Designing a minibinder against a bacterial HEPN domain protein

The surface covered by this binder has two parts. One is a helical face of the target, rich in aspartate and glutamate, with a few isoleucines and tyrosines among the charges. The other is a neighbouring loop that carries a tryptophan. The target is a bacterial HEPN domain-containing protein, and the binder is a helical minibinder of 63 residues.

Target sequence: MDKKHLLVHEWMTKAEHDLGLAELAITNKPEYKDLICFHCQQSAEKYLKAYLILLNIQFKKSHSLIYLLDLLAEKESVLDSLYETAEILEDYGVEVRYPGDWTQLTAEDIHEAYQAALKIKEFIKQKIN

Starting binder sequence: SKKYRERLYKPIKIARLHKKMGKVLRQMREARKKGMSEEQGESFQRNFMKLAAELAAVEAEKV

In silico complex, binder last:
């Protein structure tokens, strides 16, 4: 078995599970907004990493989607809209919410995050087949 | 490639920060209608000032 193909498959599977968890939570526990947005970001991160591995592009340990897109851009054209999509999710991978923070994520925020994750998934799946 | 990314990303980040700042202001306005506590007001102000500082830093970045 090809070691690279196994690793790519593992990353894509983990990415799909993150998105699946976010989908289930949107339907069943929409109050888990922080976790929903986090898993949307994690899905996008893992899909991008899977594709970078397929292309033999090295990357540092990072949660930054913008960083991963910059690496991809060295090898192929990356649409402006994909950077816009990644920016929607960028902070959800690292942002910490403290007790006493009254600024809230909204239903609009989780829908937006989910749509952003879907766009990145579709981009990657079209490239990988 | 790098120069293009920096030119593209800065406007995207600024737009996102403006959207986040607008959300804080909207939520603060709604809280005022419901009798906003001092703790709520301090939290909204702190979050707004954090975003404003981030916006200023992004606007000051060379591209």
């Amino acid at each position: 078995m090809d070691k690279k193909h196994l690793l790519v498959h593992e990353w894509m599977t983990k990415a799909e599970h993150d998105l699946g968890l976010a989908e289930l939570a949107i339907t069943n526990k929409p109050e888990y907004k922080d976790l929903i947005c986090f898993h949307c970001q994690q899905s996008a991160e893992k899909y991008l990493k899977a594709y970078l591995i397929l292309l033999n592009i090295q990357f540092k340990k990072s949660h930054s989607l913008i960083y991963l897109l910059d690496l991809l851009a060295e090898k192929e054209s990356v649409l402006d809209s994909l950077y816009e999509t990644a920016e929607i999710l960028e902070d959800y991978g690292v942002e910490v919410r403290y007790p006493g923070d009254w600024t809230q994520l909204t239903a609009e925020d989780i829908h937006e995050a989910y749509q952003a994750a879907l766009k990145i998934k579709e981009f990657i799946k079209q490239k990988i087949n | 490639s790098k120069k293009y990314r920096e030119r593209l990303y800065k406007p995207i980040k600024i737009a996102r920060l403006h959207k986040k700042m607008g959300k804080v202001l909207r939520q603060m306005r709604e809280a005022r209608k419901k009798g906003m506590s001092e703790e709520q007001g301090e939290s909204f102000q702190r979050n707004f000032m954090k975003l404003a500082a981030e916006l200023a830093a992004v606007e000051a970045e060379k591209v």

The binder's first helix runs along the acidic face, from around target Asp70 and Asp80, past Glu87 and Asp91, to Asp109. Its second helix meets the loop around target Trp102. All structures and binding outcomes here are computational predictions, and none has been measured. Each variant makes one swap in the binder and is compared with the best design so far, which at first is the starting sequence.

1. R5Y is predicted to bind far more weakly. In the starting design, binder Arg5 sits near the beginning of the first helix, where it forms salt bridges with target Asp70 and Glu74 and lies against Tyr83. The tyrosine variant cannot be placed on the target reliably, so its contacts are unknown. A plausible reading is that a long, flexible, positive side chain suits this acidic patch better than a rigid, neutral ring. Arg5 stays.

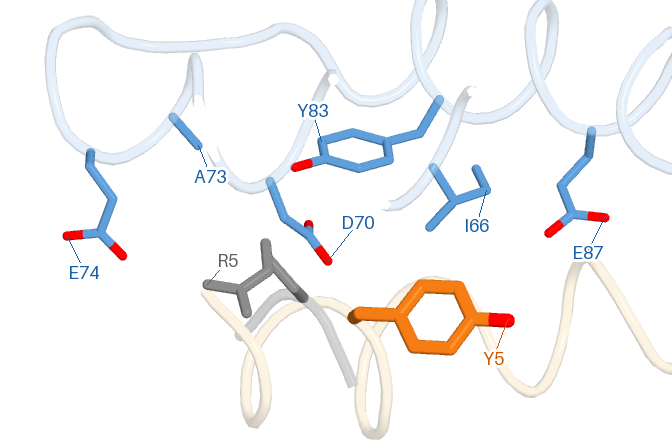
The R5Y swap near target Asp70, Glu74 and Tyr83, with the old side chain in gray, the new one in orange and target residues in blue. Dashes in these pictures mark polar contacts in a single prediction; only those that persist from model to model count as bonds in the text.

2. I12F is expected to be a weaker binder. Binder Ile12, further along the first helix, nestles against target Tyr83, Glu84 and Glu87. Even acidic residues have nonpolar carbons in their side chains, and a compact hydrophobic group can rest on these. Phenylalanine is also hydrophobic, but larger and flatter. The modelling gives no trustworthy arrangement for this complex, so a poorer fit of the ring is only a guess.

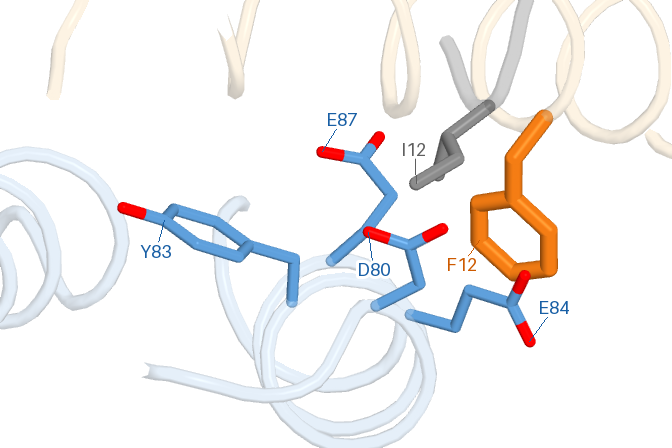
The I12F swap beside target Tyr83, Glu84 and Glu87.

3. Y9K is expected to hurt binding badly. Binder Tyr9 lays its ring against target Ile66 and Glu87 and also makes a hydrogen bond to Glu87. Lysine might seem a natural partner for the nearby acids, yet with it the binder's position on the target becomes uncertain. The likely lesson is that a positive charge cannot stand in for the broad surface of a ring at this spot.

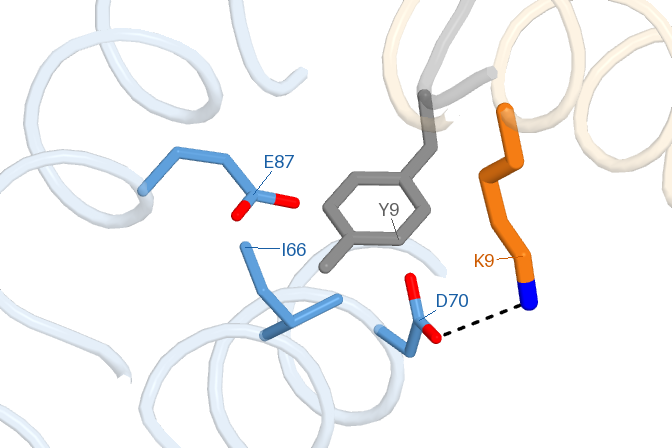
The Y9K swap with target Ile66, Asp70 and Glu87.

4. I12Y is predicted to bind much more weakly. It gives up the same snug isoleucine contacts with target Tyr83, Glu84 and Glu87 as variant 2, and again no dependable model of the complex emerges. Tyrosine fares worse than phenylalanine did, perhaps because it adds to the bulky ring a hydroxyl that needs both room and a hydrogen-bonding partner. The starting sequence is still the best design so far.

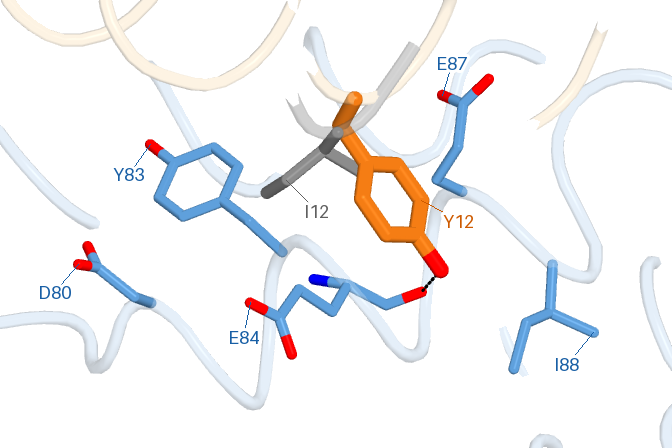
The I12Y swap among target Tyr83, Glu84, Glu87 and Ile88.

5. R29N is expected to be a stronger binder. Position 29 is late in the binder's first helix, and neither arginine nor asparagine keeps up a contact with the target. Elsewhere, binder Arg5 comes away from target Tyr83, and binder Glu54 is no longer close to the like-charged target Asp91. Relief of that repulsion could contribute, but the contacts offer no clear explanation. Asn29 is carried forward in the new best design so far.

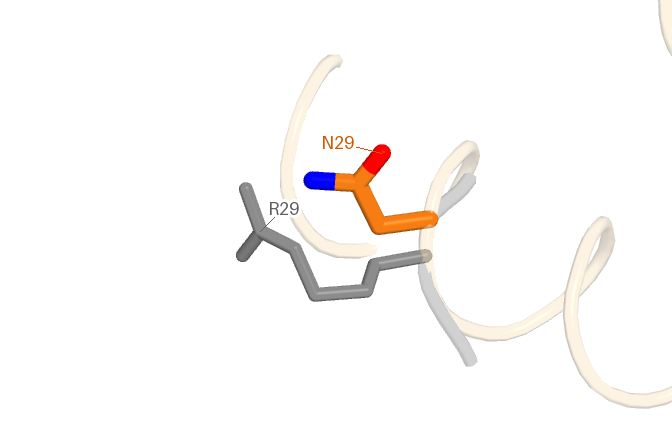
The R29N swap, with no target residue near enough to be drawn.

6. Y9E is predicted to bind far more weakly. The tyrosine's contacts with target Ile66 and Glu87 disappear, and the new glutamate puts a negative charge close to target Asp70. Further along the helix, binder Lys13 loses its salt bridge with Glu87, and binder Arg16 loses a hydrogen bond to the backbone of target Ile88. Repulsion probably adds to the damage. Since lysine was also very costly here, though, the missing ring looks like the shared problem.

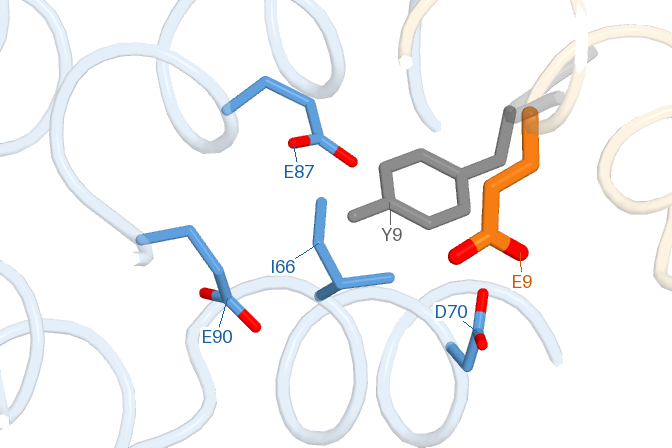
The Y9E swap near target Ile66, Asp70, Glu87 and Glu90.

7. Y4R is expected to help. Binder Tyr4, at the start of the first helix, makes a hydrogen bond to target Asp80, and arginine turns this into a salt bridge. Pairing the aspartate with a full positive charge plausibly suits this acidic end of the site better than a neutral hydroxyl does. Binder Glu54 also moves back near target Asp91, so that unfavourable pairing does not rule out a predicted gain. Arg4 joins Asn29 in the best design so far.

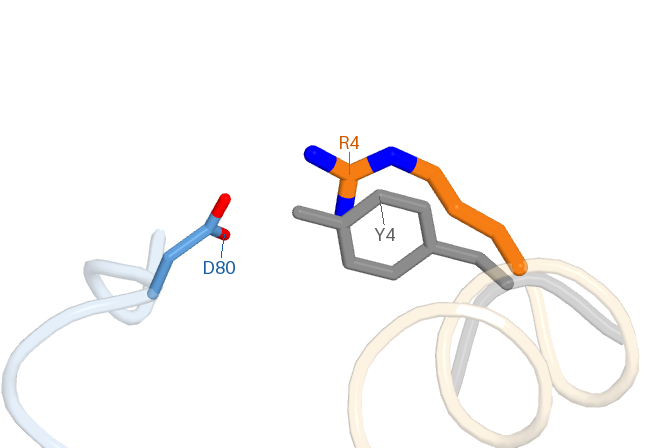
The Y4R swap next to target Asp80.

8. P11K is predicted to bind more tightly. Neither residue at binder position 11 makes a lasting contact with the target. The changes at the interface involve binder Arg5, which regains its contact with target Tyr83 and gives up its salt bridge with Asp70. Proline lacks the backbone hydrogen that a helix uses for bonding, so removing it may steady the stretch that presents Tyr9 and Ile12. Extra positive charge near an acidic target could also help, and this variant cannot separate the two ideas. Lys11 is kept, along with Arg4 and Asn29.

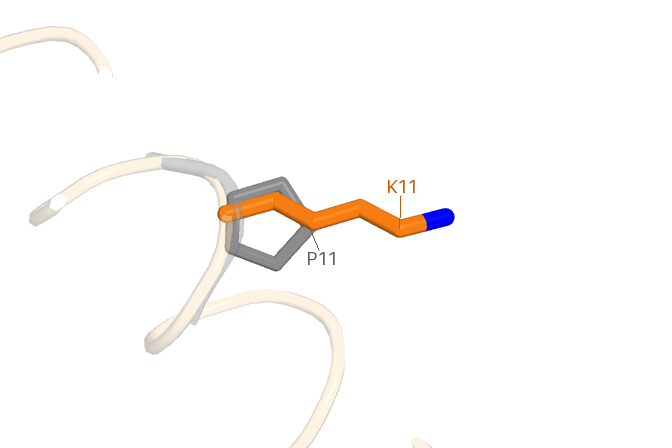
The P11K swap, which has no target residue close enough to show.

9. S43D is expected to be a much weaker binder. Binder Ser43, on the second helix, tucks against target Trp102 and forms hydrogen bonds with the backbone of Gly100 and Trp102. Aspartate holds none of these contacts. Binder Gln40 and Phe44 also lose touch with the tryptophan, and binder Lys20 loses the salt bridge it now makes with target Glu95. A small hydroxyl that can both donate and accept hydrogen bonds seems well matched to this loop. A larger, negative group next to target Asp101 probably is not.

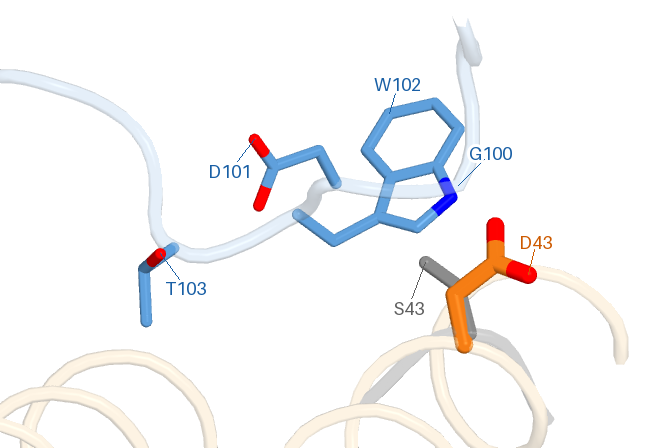
The S43D swap at the target loop of Gly100, Asp101, Trp102 and Thr103.

10. I12F, now made in the design carrying Arg4, Lys11 and Asn29, is again predicted to bind more weakly. This time the contacts can be read, and Phe12 touches the same target residues as isoleucine: Tyr83, Glu84 and Glu87. Binder Lys13 comes to rest against Glu87, and binder Arg16 gains a hydrogen bond to target Tyr92. However, binder Tyr9 loses both its hydrogen bond and its close contact with Glu87. The larger ring seems to fit at its neighbour's expense, which would agree with the earlier aromatic swaps here.

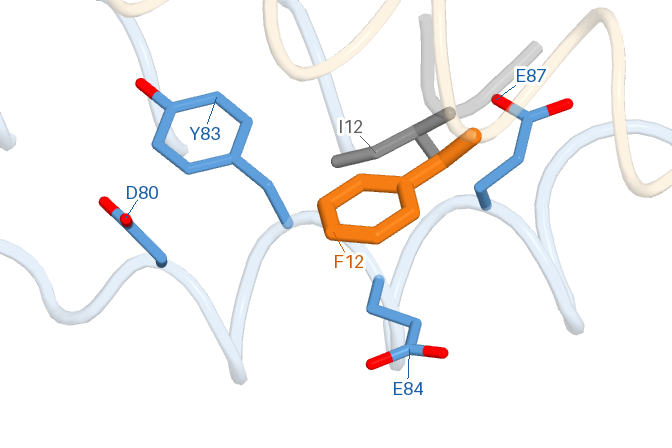
The I12F swap in the updated design, with target Asp80, Tyr83, Glu84 and Glu87.

11. Q40N is expected to hurt. Binder Gln40 lies against target Trp102, whereas asparagine, with the same amide on a chain one carbon shorter, makes no consistent contact. Binder Ser43 also loses its hold on Trp102, including the backbone hydrogen bond, and the salt bridge from binder Lys20 to target Glu95 goes. Because the amide is unchanged, reach is the likely issue.

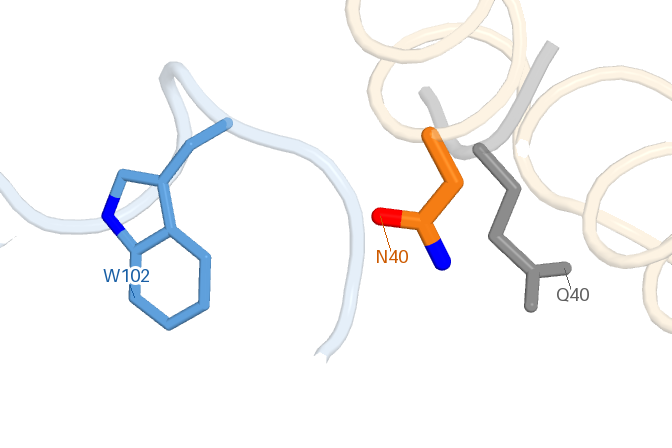
The Q40N swap beside target Trp102.

12. F44T is predicted to bind far more weakly. Binder Phe44 gives target Trp102 an aromatic partner, and threonine does not keep that contact. The losses spread across both binder helices: Asn47 lets go of target Asp101, Lys20 of Glu95, and Arg16 of the Ile88 backbone. Threonine is small, polar and branched close to the backbone, which makes it a poor helix former. It may therefore disturb the way the second helix meets the loop, as well as removing the ring.

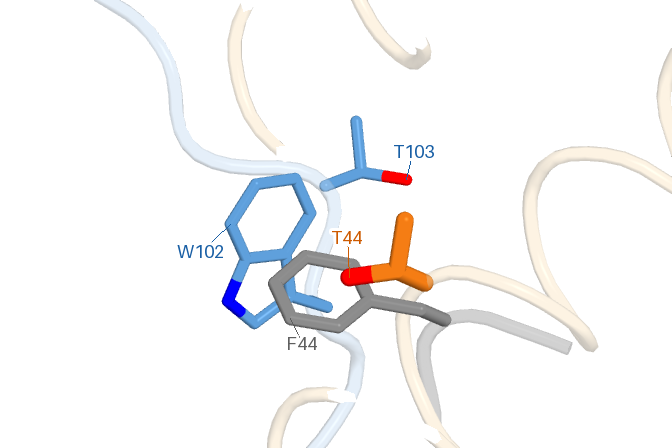
The F44T swap near target Trp102 and Thr103.

13. K20D is expected to be a far weaker binder. From the middle of the first helix, binder Lys20 forms salt bridges with target Asp91 and Glu95. Aspartate is short and has the same charge as those partners, and it engages neither. The effect reaches back along the helix, where binder Tyr9 parts from target Glu87 and binder Arg5 from Tyr83. This suggests that the lysine helps hold the whole helix in place.

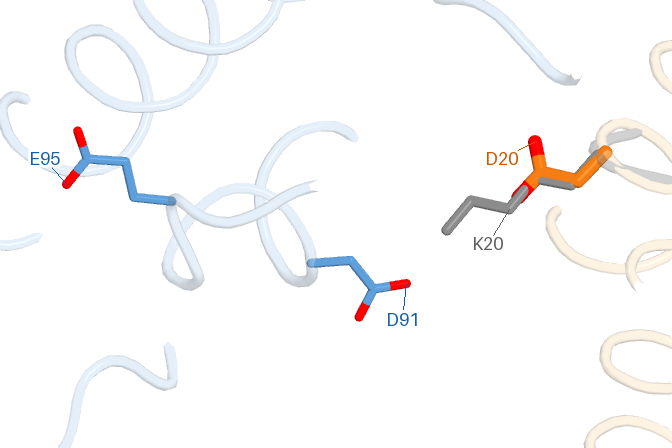
The K20D swap with target Asp91 and Glu95.

14. F44A is predicted to bind more weakly, though the drop is smaller than with threonine. Alanine still touches target Trp102, but offers only a methyl group in place of a ring, and binder Lys20 again loses target Glu95. Since the smaller replacement does less harm, size alone cannot explain position 44. The ring appears to be valuable, and without it a nonpolar, helix-friendly residue seems easier to accommodate than a polar, branched one.

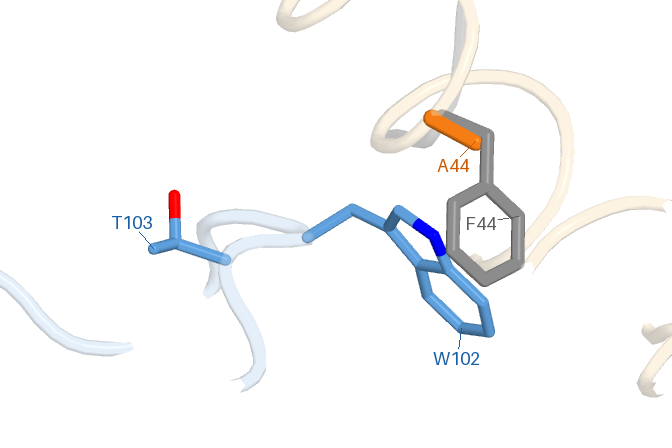
The F44A swap near target Trp102 and Thr103.

15. Y9H is expected to leave binding about the same. Histidine keeps the contact with target Ile66, touches Tyr83 instead of Glu87, and makes its hydrogen bond to Asp70. Binder Arg5 trades its Tyr83 contact for a salt bridge with Asp70, and binder Arg16 gains a hydrogen bond to target Tyr92. Set beside lysine and glutamate, this suggests that position 9 needs a ring against Ile66, while its hydrogen-bonding partner can vary. With no predicted gain, Tyr9 stays.

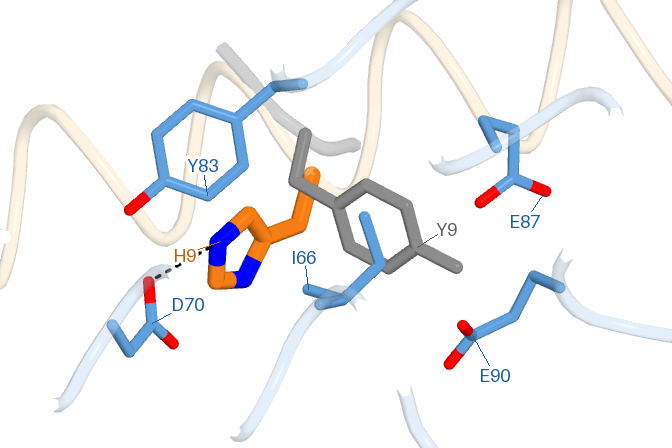
The Y9H swap among target Ile66, Asp70, Tyr83, Glu87 and Glu90.

16. Q40M is predicted to bind about as tightly as the best design so far. Methionine rests against target Trp102 as glutamine does, and no other contact changes. It has similar reach but no amide, which supports the reading from Q40N that length matters more here than polarity. Gln40 is retained.

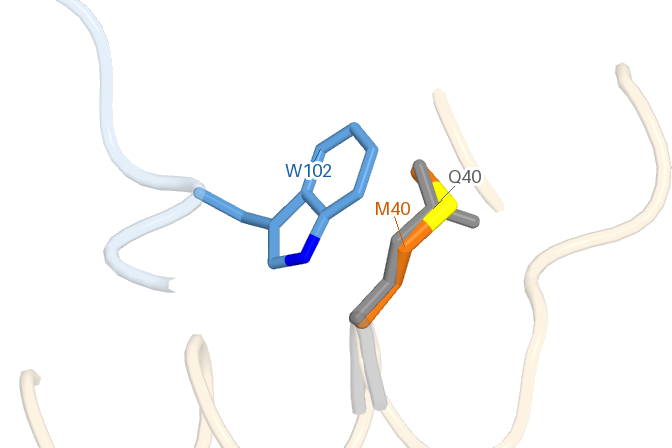
The Q40M swap beside target Trp102.

17. K23A is expected to hurt binding severely. Binder Lys23 extends from the first helix to form a salt bridge with target Asp109, and alanine makes no stable contact. The rest of the interface keeps its contacts, and alanine is comfortable in a helix, so the lost charge pair is the most direct explanation. Lys23 stays.

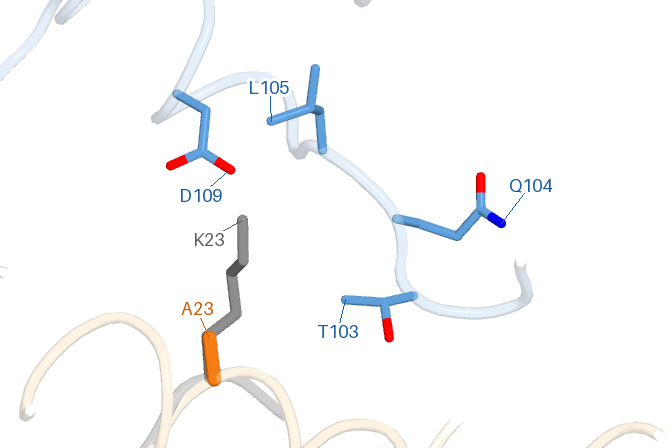
The K23A swap near target Thr103, Gln104, Leu105 and Asp109.

The best design overall is the one reached in variant 8, which combines Y4R, P11K and R29N. It is predicted to bind far more tightly than the starting design, and its interface is modelled with confidence. Of the changed residues, only Arg4 directly contacts the target.

Final binder sequence: SKKRRERLYKKIKIARLHKKMGKVLRQMNEARKKGMSEEQGESFQRNFMKLAAELAAVEAEKV

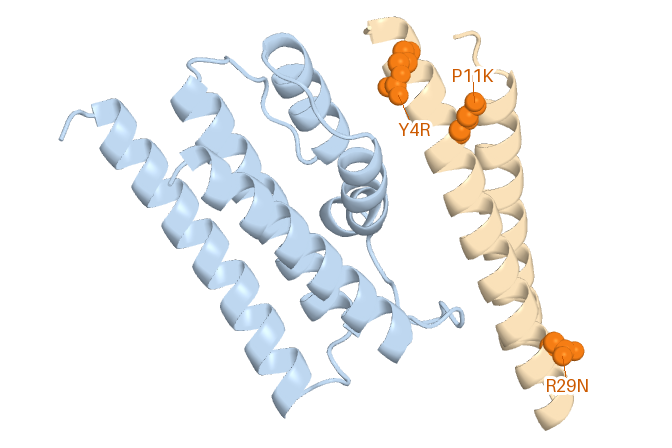
The whole final complex, with the target in pale blue, the binder in pale orange and the side chains that differ from the start as orange spheres.

Along the target's acidic face, the predictions favor long, positive side chains on the binder: Arg4 for target Asp80, Lys20 for Asp91 and Glu95, and Lys23 for Asp109. Arginine is also preferred over tyrosine at position 5, although in the final model it lies against target Ala73 and Tyr83 without a salt bridge. Binder Arg16 pairs with target Glu112 and touches Glu87 and Ile88, but was never swapped. Among these charges, shape counts. Position 9 wants a ring, tyrosine or histidine, against target Ile66, and position 12 wants the compact isoleucine against Tyr83, Glu84 and Glu87.

At the target's Trp102 loop, the predictions favor a side chain with the reach of glutamine or methionine at binder position 40, a small serine at 43 to bond with the loop backbone, and an aromatic phenylalanine at 44. Binder Gln27 and Asn47 add hydrogen bonds to this loop, though their importance is untested. Away from the interface, lysine is favored over proline at 11 and asparagine over arginine at 29. The changes to avoid are acidic residues at 9, 20 or 43, lysine at 9, bulky rings at 12, and shortened side chains at 23, 40 or 44.